Student: The site on this target, a PemK/MazF family toxin from Chromatiaceae, has a big tryptophan in a loop. How does a 63-residue minibinder fit beside it?

Target: MFTGRPLPPLPPVVTEANWAAGFVHNCRQSLLLFGSNRSIPVPRRPVVEVRADGVRIVVLPCTSKTQSINLEFFELTPERIHWTRADAPRSYAFYRYETVPANALIGKKIGTMTHPARIDLMNWLKERY

Starting binder: SKEDEAWLEFVRKNAIETLEDRGMSPEAAKKVVDSLLEKYSGAPSVDSQVNKVLEEIDKLIKQ

Tutor: That is the target's W19, and the binder's first and third helices both reach it. All structures and outcomes here are computed, with no lab measurement behind them.

Student: What about F10L with D47N? The binder's F10, in helix 1, rests on the target's F23, E49 and I57. Its D47, in helix 3, touches W19 and forms a salt bridge with R51.

Tutor: Predicted affinity falls, and the variant has no reliable placement. Losing the ring, the charge or both could be responsible.

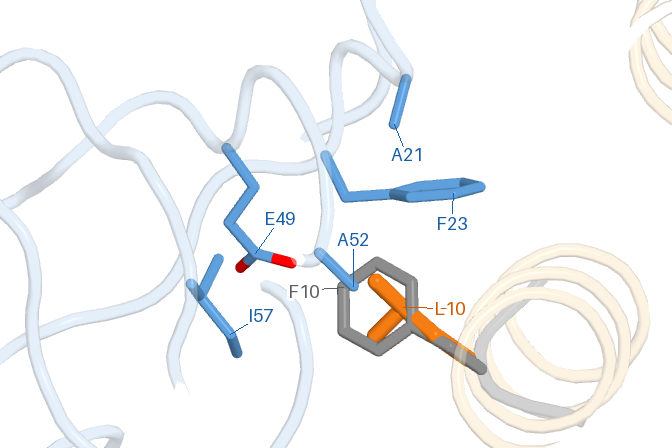
F10L near target F23, E49 and I57, with the old side chain gray, the new one orange and target residues blue. Only one of the repeated predictions is pictured each time, with dashes for its possible hydrogen bonds; only those that persist from model to model count as bonds in the text.

Student: And W7Y with E55K? Binder W7 lies against target W19, A21 and R51, and binder E55 against H115.

Tutor: The predicted effect is large and positive, making this the current lead. Y7 sits on R51 and A52, while K55 stays on H115. Several binder contacts with W19 disappear, so the smaller ring may let the helices settle differently, though the charge reversal could also matter.

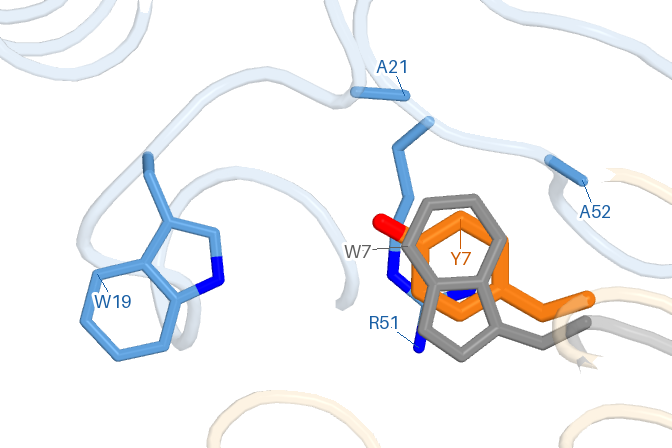
W7Y with target W19, A21, R51 and A52.

Student: Suppose the lead takes T18Y and L54Y. Its T18 hydrogen-bonds to target T112 and touches K109, and its L54 meets F23 and R118.

Tutor: It is predicted to bind far worse, with no dependable pose. Either tyrosine may be too bulky, and the threonine's short hydrogen-bonding side chain is gone.

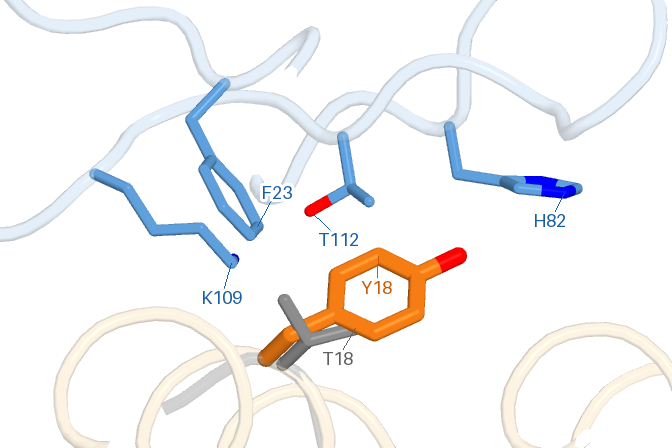
T18Y laid onto the earlier pose, near target K109 and T112.

Student: How do R22H and A28D fare? Binder R22 grazes target H82, and A28, in helix 2, has no lasting target contact.

Tutor: Predicted affinity rises, and both swaps are kept. H22 still only grazes H82 and D28 stays clear, so the contacts don't explain the gain.

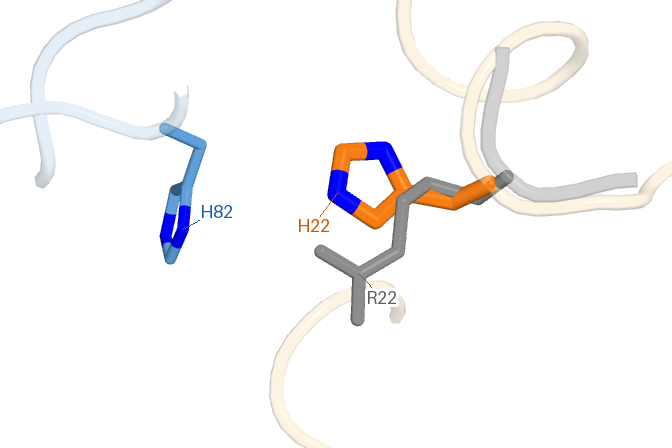
R22H beside target H82.

Student: What of E9A with S48A? Binder E9 makes no regular contact, and S48 just brushes target W19.

Tutor: The prediction is essentially level, so the lead stands. The alanines are as peripheral as the residues they replace.

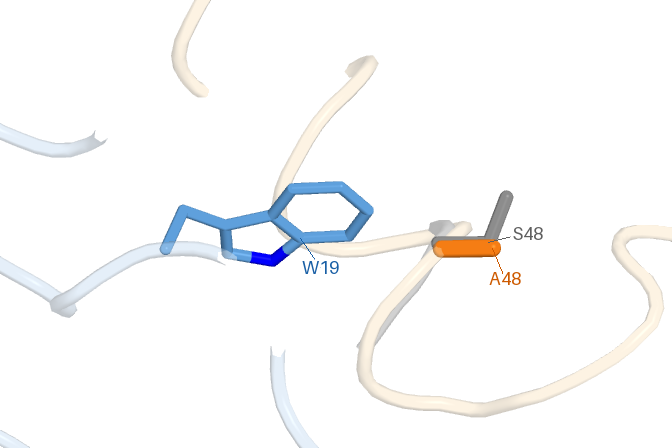
S48A beside target W19.

Student: And E9A with K62S, where the binder's lysine also stays off the target?

Tutor: This variant is predicted to bind better and becomes the current lead. S62 lightly touches target H82, hardly an explanation. The previous result points toward K62S, but neither swap is tested alone.

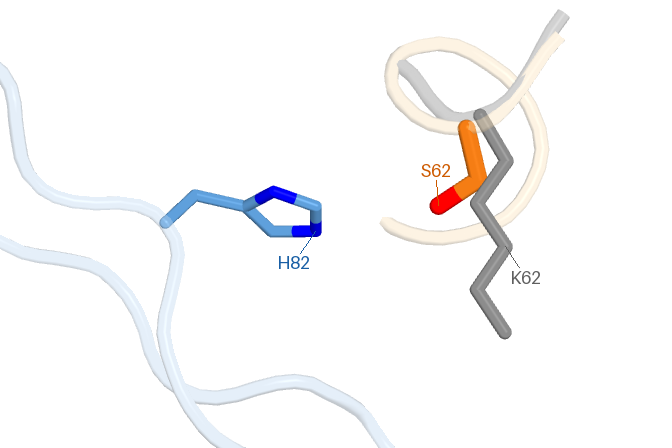
K62S beside target H82.

Student: Take E17S with L54A. Binder E17 touches target K108 and hydrogen-bonds to the K109 backbone, while L54 covers A21, F23 and R118.

Tutor: Predicted affinity falls steeply, and placement becomes uncertain. Serine probably cannot reach that backbone, and alanine may leave a hydrophobic gap.

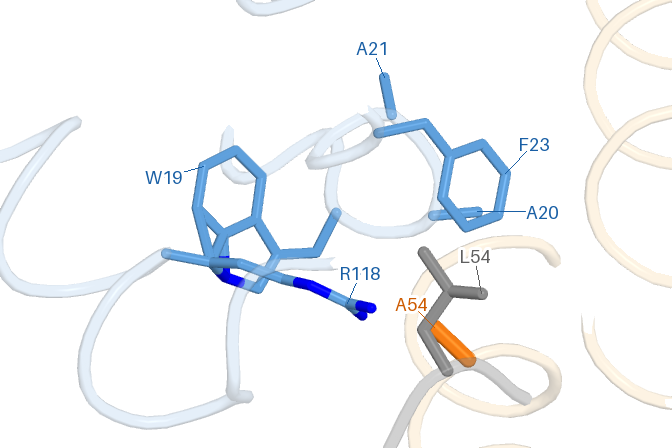
L54A with target A21, F23 and R118.

Student: What about D58S and S62R? Binder D58 rests on target T114 and H115, hydrogen-bonding to the H115 backbone, and S62 skims H82.

Tutor: The predicted effect is strongly negative. S58 scarcely reaches H115, and R62 finds no stable partner. H115 lies at the start of a helix, where exposed backbone NH groups suit a carboxylate, so losing aspartate is a plausible cause.

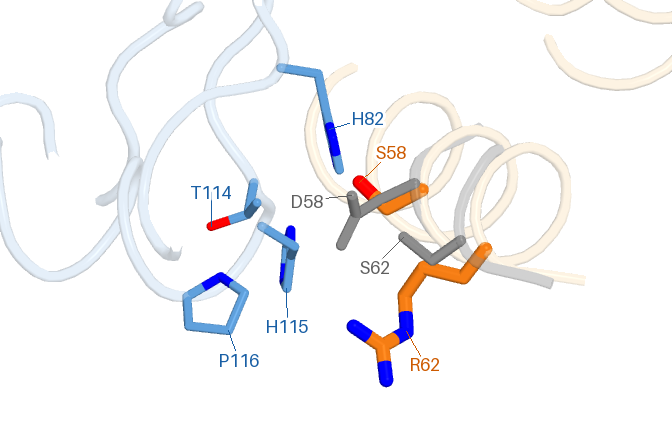
D58S and S62R with target H82, T114 and H115.

Student: How about F10Y with D47T? Binder F10 still sits on target F23, E49 and I57, while D47 touches A17 and pairs with R51.

Tutor: The variant is predicted to bind worse. Y10 adds a hydrogen bond to H25, and T47 makes one to R51, which now pairs with binder D4. But binder N14 loses its bond to H25, and E17 its bond to the K109 backbone. The new contacts may simply displace better ones.

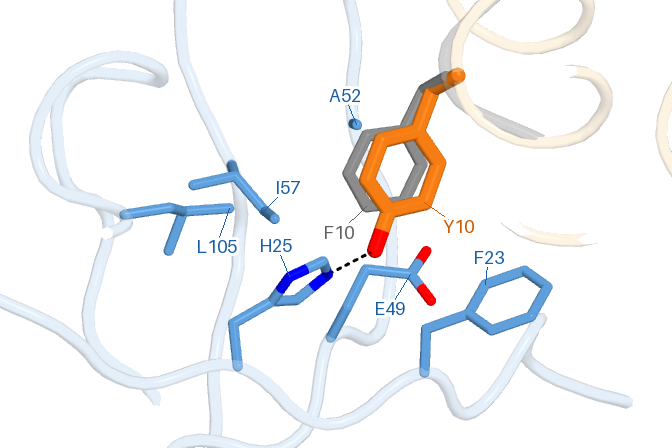
F10Y with target F23, H25, E49 and I57.

Student: And E17F with D58K, replacing the binder acids that bond to the backbone at target K109 and H115?

Tutor: Predicted affinity falls sharply, with no trustworthy pose. Neither new side chain can accept a hydrogen bond, which likely costs those anchors.

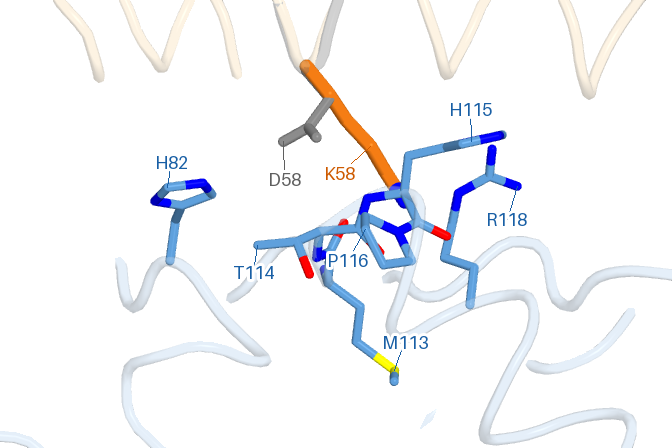
D58K laid onto the earlier pose, near target T114 and H115.

Student: What do D4E and N14H do? Binder D4 grazes target R51, while N14 lies on F23 and hydrogen-bonds to H25.

Tutor: They have a large negative predicted effect, leaving the binder without a settled position. Histidine may not fit the asparagine's niche, though D4E cannot be excluded.

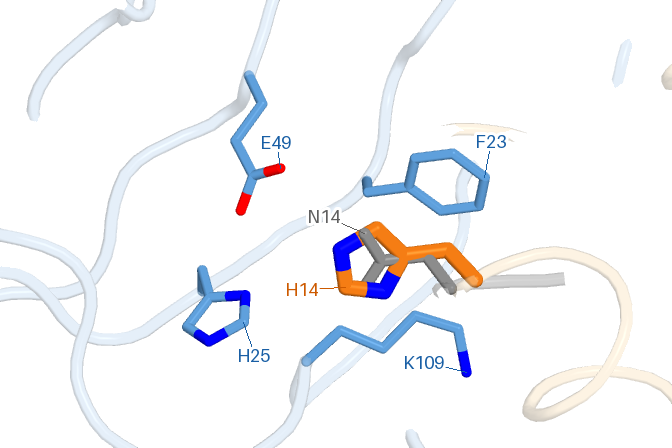
N14H with target F23, H25 and K109.

Student: Consider H22K with D47L. Binder H22 now rests on target H82, and D47 has its A17 contact and R51 salt bridge.

Tutor: That is predicted to bind much worse. K22 only brushes H82, and L47 touches E16 and A17 but cannot pair with R51. Binder T18 also loses a hydrogen bond to K109. The missing salt bridge is a likely contributor.

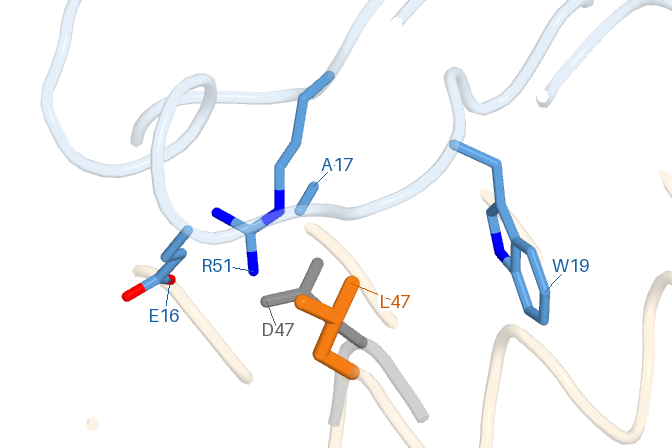
D47L with target E16, A17 and R51.

Student: What about A6H with D47E? Binder A6 skims target G54, and D47 is R51's partner.

Tutor: Predicted affinity falls a long way. H6 bonds to the G54 backbone, and E47 bonds to the N18 backbone instead of pairing with R51. Binder N14 loses its H25 bond, and L54 its A21 contact. Position 47 may need the right length as well as charge.

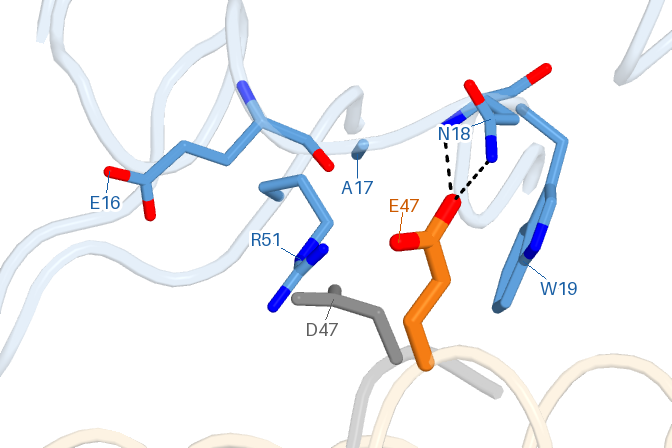
D47E with target A17, N18, W19 and R51.

Student: And K55S with D58H? Both original binder residues touch target H115, with D58 bonding to its backbone.

Tutor: The predicted effect is heavily negative, and no clear pose emerges. Histidine is probably a poor substitute for the carboxylate, and serine may be too short to reach H115.

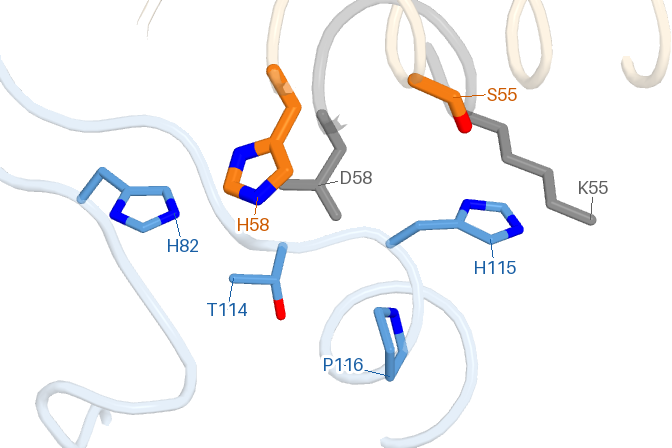
D58H and K55S with target T114 and H115.

Student: How about A6F with S45N? Binder A6 only skims target G54, and S45, in a loop, makes no consistent contact.

Tutor: Predicted affinity rises, giving a new current lead. F6 nestles against A52, V55, I57 and A102, binder F10 gains L105, and T18 loses a bond to K109. N45 stays off the target, so covering that hydrophobic patch is the likelier reason, although the swaps come together.

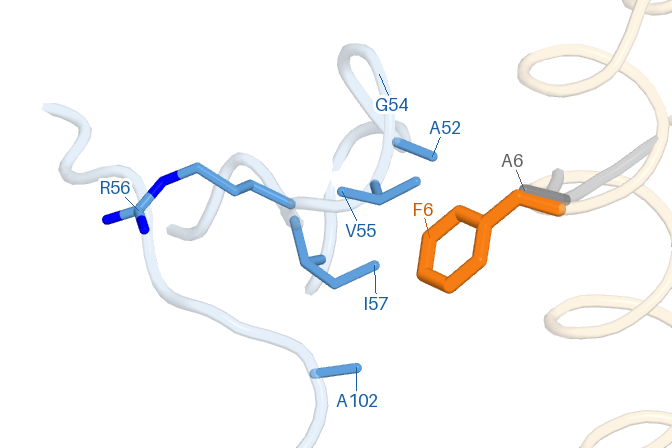
A6F with target A52, V55, I57 and A102.

Student: Take A15I with D58N. Binder A15 brushes target F23, and D58 holds the H115 backbone.

Tutor: It is predicted to bind far worse, and its position is unresolved. Asparagine keeps aspartate's shape, so charge may matter here, but isoleucine could also crowd F23.

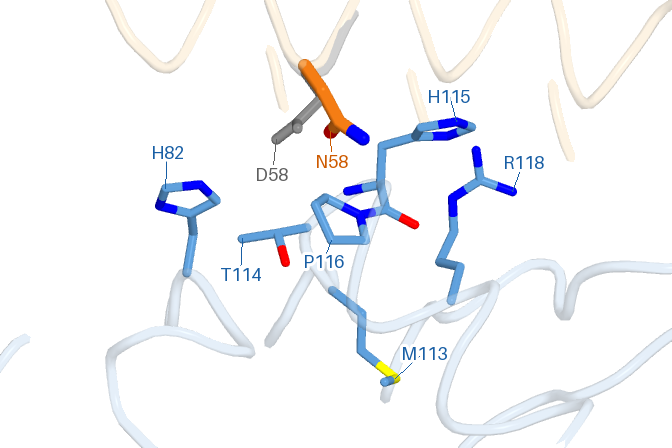
D58N laid onto the earlier pose, near target T114 and H115.

Student: What of D47L with K55E? Binder D47 touches target A17, pairs with R51 and has a backbone hydrogen bond with W19, while K55 lies on H115.

Tutor: Predicted affinity falls substantially. L47 merely grazes A17 and N18, while E55 stays on H115. The lost salt bridge is again a suspect, but this also undoes E55K, part of an earlier gain.

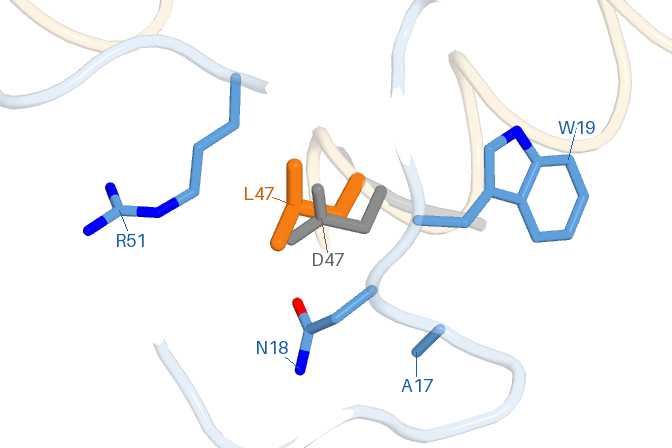
D47L with target A17, N18, W19 and R51.

Student: And E20M with L54F? Binder E20 hardly touches target K108, and L54 sits on A21, F23 and R118.

Tutor: The predicted effect is large and negative, with no credible pose. Both larger and smaller residues at 54 accompany big losses, suggesting a snug fit for leucine, though each comes with another swap.

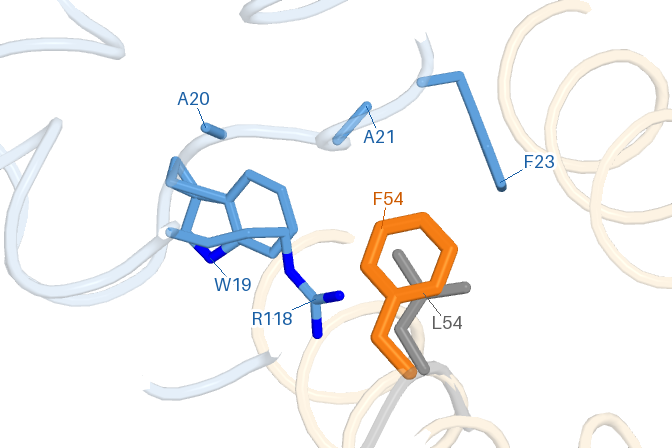
L54F with target A21, F23 and R118.

Student: Which design comes out best?

Tutor: The one carrying A6F, W7Y, E9A, R22H, A28D, S45N, E55K and K62S. It is predicted to bind far better than the start, with a confidently modelled interface.

Final binder: SKEDEFYLAFVRKNAIETLEDHGMSPEDAKKVVDSLLEKYSGAPNVDSQVNKVLKEIDKLISQ

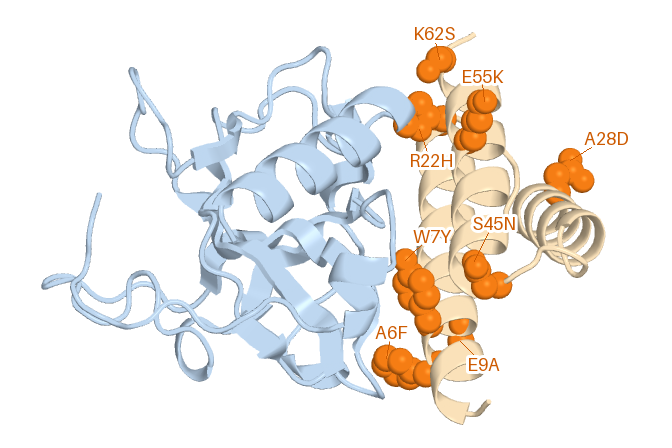
The final complex, with the target pale blue, the binder pale orange and side chains changed from the start as orange spheres.

Student: So what does this target want?

Tutor: The predictions favor a hydrophobic center held by precise polar contacts, with the caution that every swap is judged in a pair. Binder F6 and F10 cover the patch around target I57, Y7 lies on R51 and A52, and leucine at 54 fits against A21 and F23. Around them, aspartate at 47 pairs with R51, while glutamate at 17 and aspartate at 58 bond to the backbone at K109 and H115. Small polar N14 and T18 reach H25 and T112, and K55 rests on H115. D21 pairs with K109, though it is never varied. The predictions argue against replacing the acids at 17, 47 and 58, even conservatively at the latter two, adding bulk at 14 or 18, and resizing the side chains at 10 or 54.